# Editing a nanobody against a Bacillales DUF2533 protein

The surface this nanobody covers is made of two helices and a stretch of loop, with oily side chains flanked by charged ones. It belongs to a DUF2533 domain-containing protein from Bacillales. Every structure and binding effect described here is computed, not measured.

Target sequence: MSVHKDLINHAANQNKTYQVFQELDQQRENYIEEAVELCKQGLPFSTDKINEVTNRMNKINLRFVPTRKNVTIEMVREYVKSLTNQQ

Starting nanobody: EVQLVESGGGLVQAGGSLRLSCAASGSNDSNYDAGWYRQAPGKQRVVVASITDEGDTDYSNSVKGRFTISRDNAKNTVYLQMNSLKPEDTAVYYCWLEAYGMFTYWGQGTQVTVSS

A model of the two together, with the target as the first chain:
Amino acid sequence: MSVHKDLINHAANQNKTYQVFQELDQQRENYIEEAVELCKQGLPFSTDKINEVTNRMNKINLRFVPTRKNVTIEMVREYVKSLTNQQ
Amino acid sequence: EVQLVESGGGLVQAGGSLRLSCAASGSNDSNYDAGWYRQAPGKQRVVVASITDEGDTDYSNSVKGRFTISRDNAKNTVYLQMNSLKPEDTAVYYCWLEAYGMFTYWGQGTQVTVSS
């Protein structure tokens, strides 16, 4: 969903730290999409860029957002497999 | 695309109970963590409870002993049972889900109002 992540961010928009988190979250999403697309095509792919961003996001001390998981190659493959199984 | 639909909010007197539901459409049957956050008027959103894909639960101190998170994987639904409600529990409650460790989704929020 591309809608602004939540209306709570309005009250927190003065928090520069949360703005950095949102930018990293968008960058992480973009890298996930790249890996998924390569995986769909049967091409080699890496999760290193995803996890560099994930580690930076998790070092930001924000208690009102969930911690992001590191993404593994197998997680990407499992997700892509699930898309074909759902028809 | 996963969509989260929250229900069960409403107006209740202090001491009462509500059960919130968060139904996920389009998600896999068990490969997600989930939780509930709430936002009181003029406050930042804060965690209330979480549950992992393995069923491990965690709660904020303000709700321990009164709230219970659970999941029904067959229905792709996460629940928050809220007992002994207090006016301080008044907030918009947001369901949250992370699928495959990669995709985070938020519900639209459901209002809970606890009157004295």

Residues are numbered sequentially along each chain, with no antibody numbering scheme. At the start, the binder's CDR3 loop lays Y100, M102 and F103 against the target's helices, while framework residues Y37, Q44 and W106 meet the target's loop at F64 and P66. Each round edits the baseline, the best design so far.

## Round 1: G26→T + F103→R

This variant's predicted affinity for the target decreases. Binder G26 only grazes target Q86, but F103 rests on target I32 and Y79, and the variant has no reliable pose. A charged arginine plausibly suits that oily patch poorly, though the two edits can't be separated. Neither is kept.

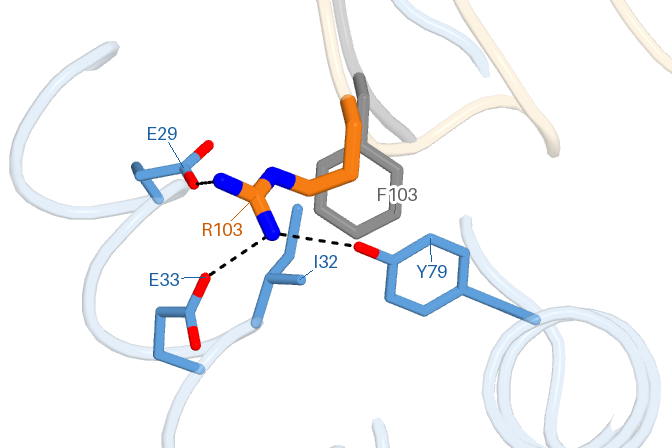
F103→R near target I32 and Y79, with the old side chain gray, the new one orange and target residues blue. Each close-up shows one of several predicted models, with close polar atoms joined by dashes; the description keeps to bonds found in a majority of the models.

## Round 2: D53→S + Y100→F + M102→L + T104→H

With these edits, the binder appears in the model to bind more tightly. In CDR3, F100 loses tyrosine's hydrogen bond to target S82 but still lies against E78, Y79 and S82. L102 keeps methionine's contacts except target V76. H104 packs against and hydrogen-bonds to target R68, which threonine hardly reached. Position 53, in CDR2, makes no lasting contact either way.

The pose also shifts, giving binder E98 a salt bridge to target K69 and bringing F103 against target E33. No single edit can take the credit, and all four enter the baseline.

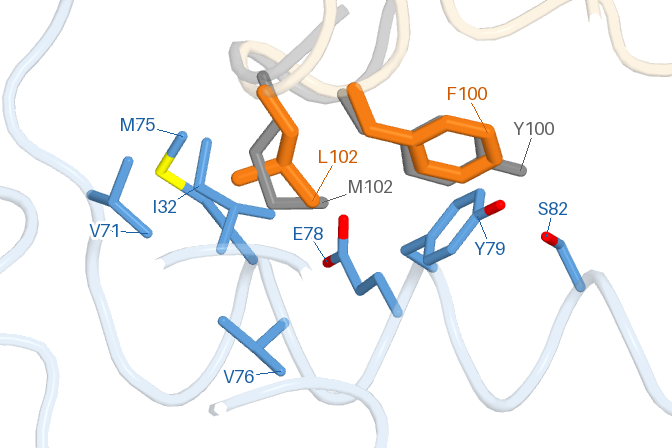
M102→L and Y100→F among target I32, V71, M75, E78, Y79 and S82.

## Round 3: D29→E + E98→N + L102→M + F103→D

The computed verdict is that this is probably a much worse binder. No dependable pose emerges. Binder D29, in CDR1, is peripheral, and M102 merely restores the starting residue. Likelier culprits are N98, which lacks the charge to pair with target K69, and D103, which puts an acid where a ring touched target I32 and the acidic E29 and E33. The baseline stays.

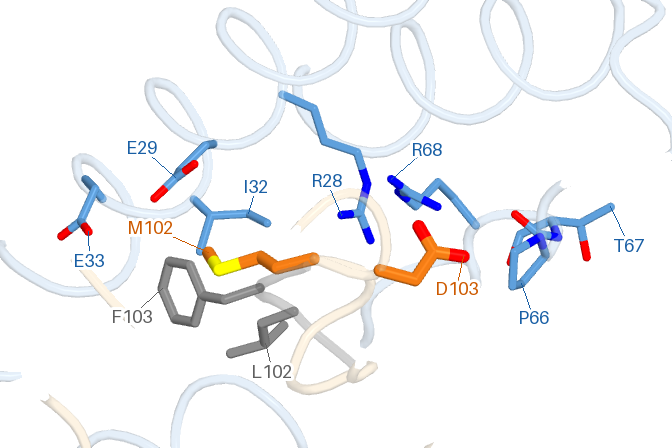
L102→M and F103→D, overlaid on the earlier design's pose, near target R28, E29, I32 and E33.

## Round 4: N28→S + G101→V + L102→R + F103→W

For this variant, we'd expect binding to be far weaker than the baseline's. Binder N28 just brushes target Q86, but the backbones of G101 and L102 hydrogen-bond to target R28, and the L102 and F103 side chains cover target I32. Extra bulk and charge may disrupt that fit, though the model settles on no pose that could show it. The edits are dropped.

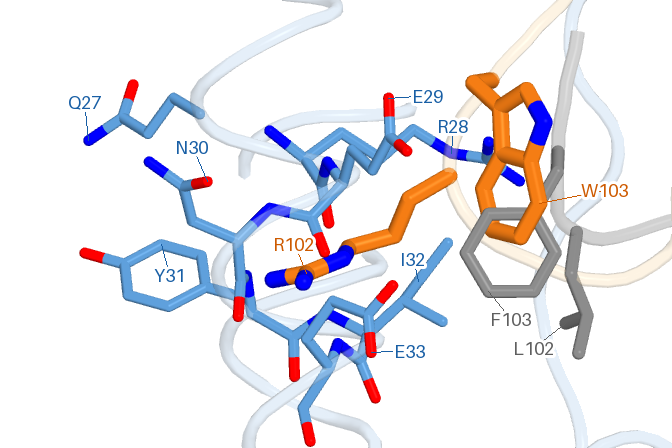
L102→R and F103→W, overlaid on the earlier design's pose, near target R28, E29 and I32.

## Round 5: D33→E

What D33→E produces is essentially unaltered predicted binding. Both acids at this CDR1 position form a salt bridge with target K69, so the extra length seems to add little. Binder F103 loses touch with target E33. The baseline keeps D33.

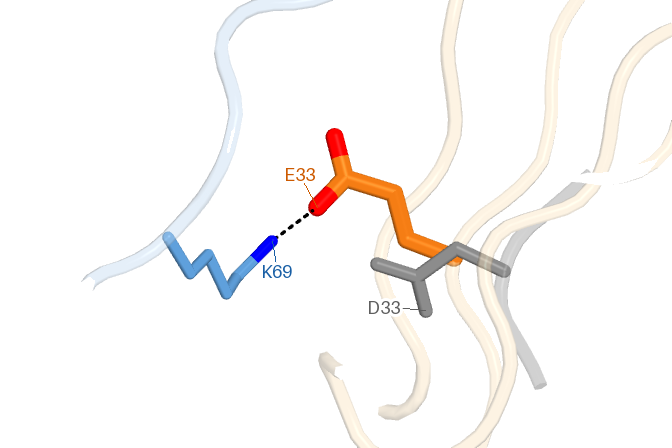
D33→E beside target K69.

## Round 6: A99→L

The A99→L variant's predicted affinity increases. In CDR3, alanine has no stable contact with the target, and leucine only skims target Y79, while binder F103 loses its contact with target E33. These contacts don't explain the gain, though the larger side chain might steady the loop. L99 joins the baseline.

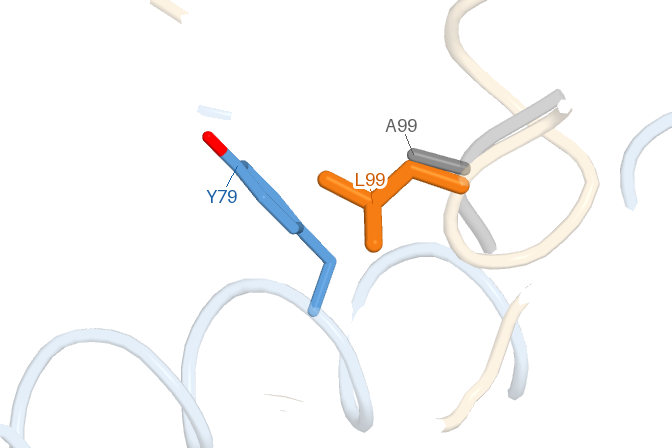
A99→L near target Y79.

## Round 7: F100→G + G101→P

With this pair, the modelled binder appears to bind much less tightly. Glycine removes the ring that covers target E78, Y79 and S82. Proline restricts the backbone at a position that hydrogen-bonds to target R28. Either could explain why no convincing pose remains, and neither is kept.

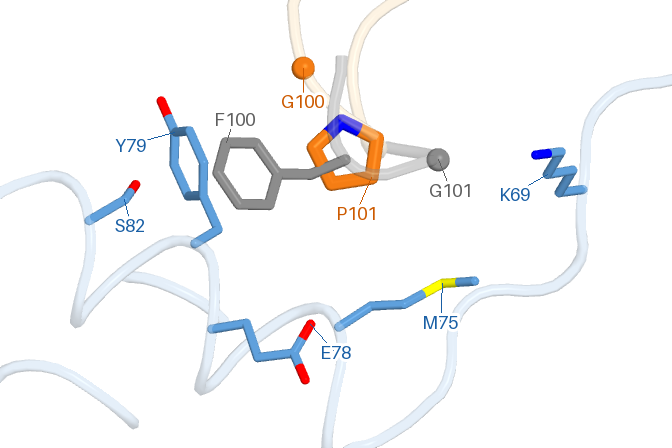
G101→P and F100→G near target M75, E78, Y79 and S82.

## Round 8: D29→L + L102→R

The prediction here is that this is probably a far worse binder. The pose becomes uncertain. Binder D29 hardly touches target S82, whereas L102 nestles among target I32, V71, M75 and Y79. Burying a charge there, close to the positive R28, is the more plausible problem. The baseline is unchanged.

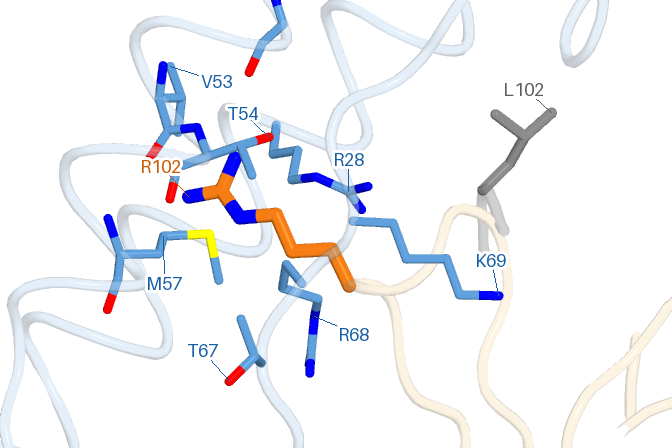
L102→R, overlaid on the earlier design's pose, with target R28, T67, R68 and K69.

## Round 9: D29→L + E98→D + F100→M + H104→F

We'd expect this variant to bind more weakly than the baseline. The shorter D98 loses both the packing and the salt bridge with target K69. M100 keeps target E78 and Y79 but misses S82, F104 still rests on target R68, and L29 has no persistent contact. Added packing by binder L99 on target Y79 and F103 on target E33 apparently doesn't compensate, so the edits are dropped.

Because D29→L is compatible with a pose here, L102→R looks more suspect in round 8.

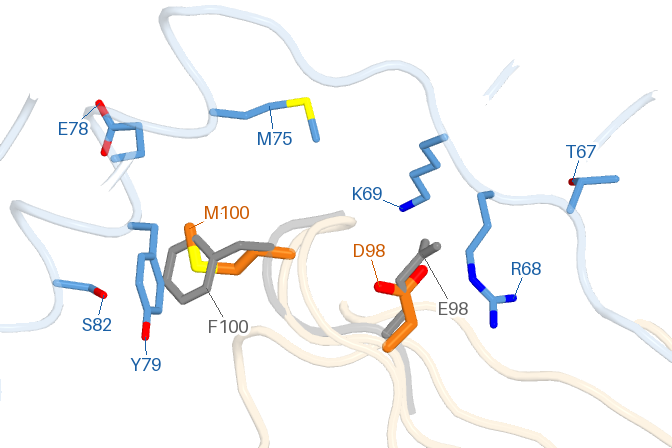
F100→M and E98→D near target K69, E78, Y79 and S82.

## Round 10: S27→V + D33→M

What this pair produces is much tighter predicted binding. Yet both CDR1 positions lose contact: V27 gives up serine's faint touch on target Q86, and M33 only grazes target K69, where aspartate made a salt bridge.

The gains lie in the framework. Binder Q44 packs against target F64, R45 hydrogen-bonds to that residue's backbone, and W106 meets target P66. Perhaps the framework seats better once K69 has only binder E98 to pair with, but neither edit is tested alone. Both enter the baseline.

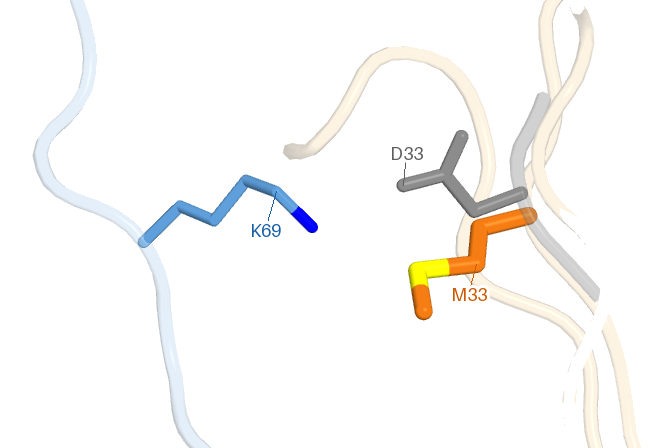
D33→M beside target K69.

## Round 11: N28→L + Y105→V

This variant's predicted affinity decreases sharply. Binder N28 now hydrogen-bonds to the backbone of target S82, and leucine replaces that bond with packing on S82 and Q86. Position 105, in CDR3, has no regular contact before or after.

The pose moves. Binder V47 gains target V65 and P66, but Y37 and R45 lose target F64, and F100 loses target E78. The trade seems a poor one, and the baseline stands.

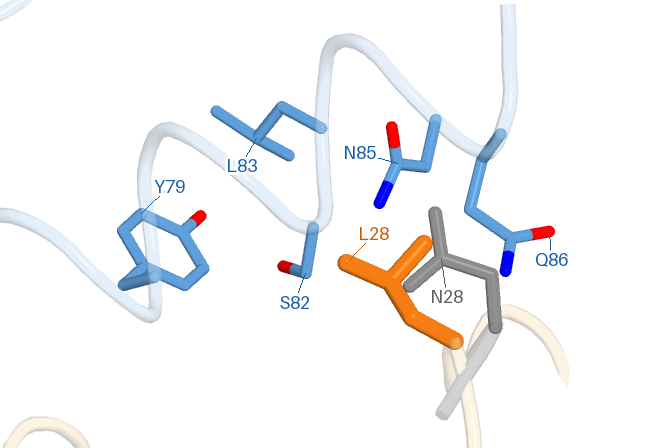
N28→L near target S82, N85 and Q86.

## Round 12: N28→I + F100→I + G101→D + H104→L

With these edits, the binder is predicted to hold the target far less tightly. No trustworthy pose is found. Isoleucine cannot make N28's side-chain hydrogen bond to target S82, the rings against target Y79 and R68 are gone, and a side chain appears at glycine's position by target R28. Blame can't be assigned, and nothing is kept.

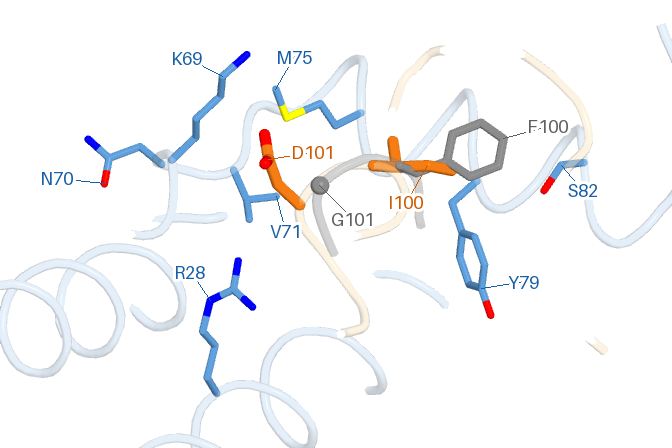
G101→D and F100→I near target R28, M75, Y79 and S82.

## Round 13: N28→L + F100→S + F103→Y + Y105→T

By prediction, this is probably a much poorer binder. The model cannot place it with confidence. Binder positions 28 and 105 change again, small polar S100 would leave target Y79 less covered, and Y103 adds a hydroxyl to the ring beside target I32. The losses may compound, and the baseline remains.

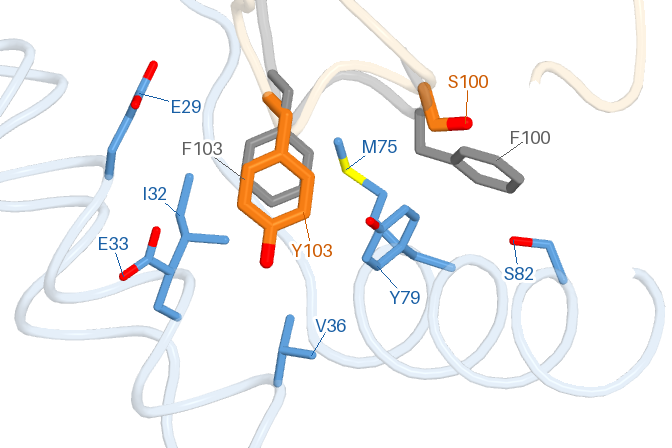
F103→Y and F100→S near target E29, I32, Y79 and S82.

## Round 14: D29→S + S30→T + F103→Y + H104→N

For this variant, we'd expect far weaker binding than the baseline's. Y103 keeps target I32 and Y79, exchanges target E29 for E33, and hydrogen-bonds to the latter. N104 still packs against target R68, and neither new CDR1 residue makes steady contact. The pose shifts, but these contacts don't account for so large a drop. A new hydrogen bond is no guarantee of improvement, and the edits are discarded.

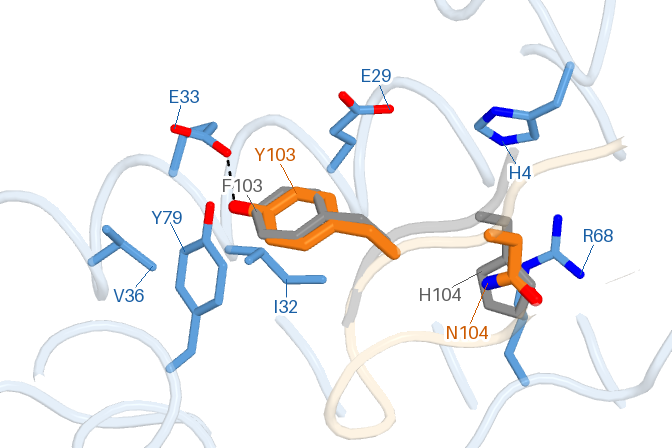
F103→Y and H104→N near target E29, I32, E33, R68 and Y79.

## Round 15: E98→Y

What E98→Y produces is much weaker predicted binding. This edit alone leaves no credible pose. Glutamate both packs against target K69 and pairs with its charge, while tyrosine is neutral and bulkier. With the shorter aspartate also losing K69 in round 9, the position appears to need both charge and reach. E98 stays.

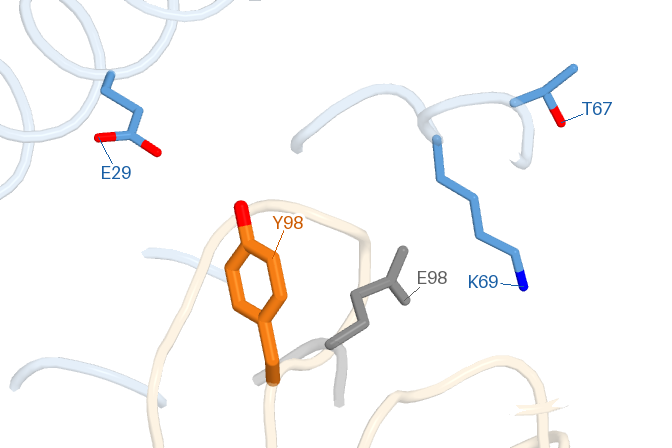
E98→Y near target T67 and K69.

## Round 16: E98→R + L102→Y + H104→Y + Y105→S

This variant's computed affinity decreases steeply. It has no well-defined pose. Arginine would put a positive charge beside target K69, and Y102 may crowd the hollow by target I32 and V71. The effects of replacing H104, against target R68, and the non-contacting Y105 can't be separated out. None is kept.

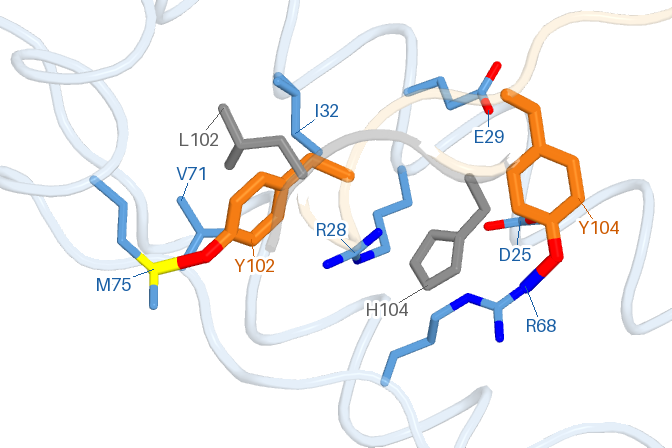
L102→Y and H104→Y near target R28, I32, R68, V71 and M75.

## What this target wants

The best design comes from round 10 and carries S27→V + D33→M + D53→S + A99→L + Y100→F + M102→L + T104→H. It is predicted to bind far better than the start, with a confidently modelled interface.

Final sequence: EVQLVESGGGLVQAGGSLRLSCAASGVNDSNYMAGWYRQAPGKQRVVVASITSEGDTDYSNSVKGRFTISRDNAKNTVYLQMNSLKPEDTAVYYCWLELFGLFHYWGQGTQVTVSS

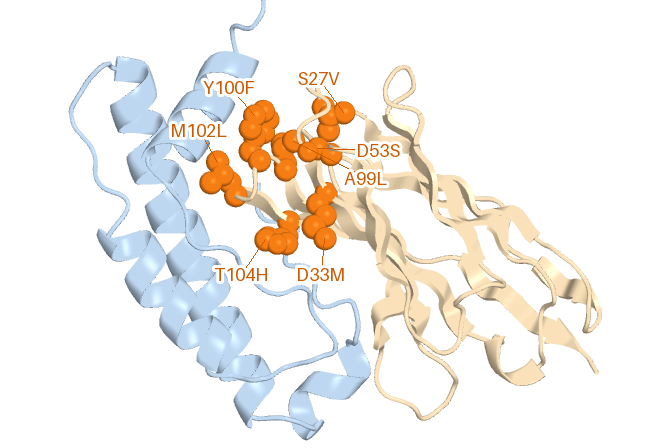
The final complex, with the target pale blue, the binder pale orange and side chains that differ from the start as orange spheres.

The predictions favor a hydrophobic CDR3 against the target's helices: a ring at binder position 100 over target Y79, leucine at 102 among target I32, V71, M75 and Y79, and phenylalanine at 103 over I32. Leucine at 99 helps despite little direct contact. Glycine at 101 accompanies the backbone bonds to target R28, though most of these positions change only in combination.

Around that core, they favor glutamate at binder position 98 for target K69, histidine at 104 against target R68, and asparagine at 28 for the backbone of target S82. Framework residues Y37, Q44, R45 and W106, with W96 in CDR3, hold the target's F64–P66 stretch. V27 and M33 together are preferred to keeping a second salt bridge to K69.

The predictions argue against charges at binder positions 102 and 103, small residues at 100, and replacing G101 or E98. They also caution against chasing a new contact at the expense of the overall fit.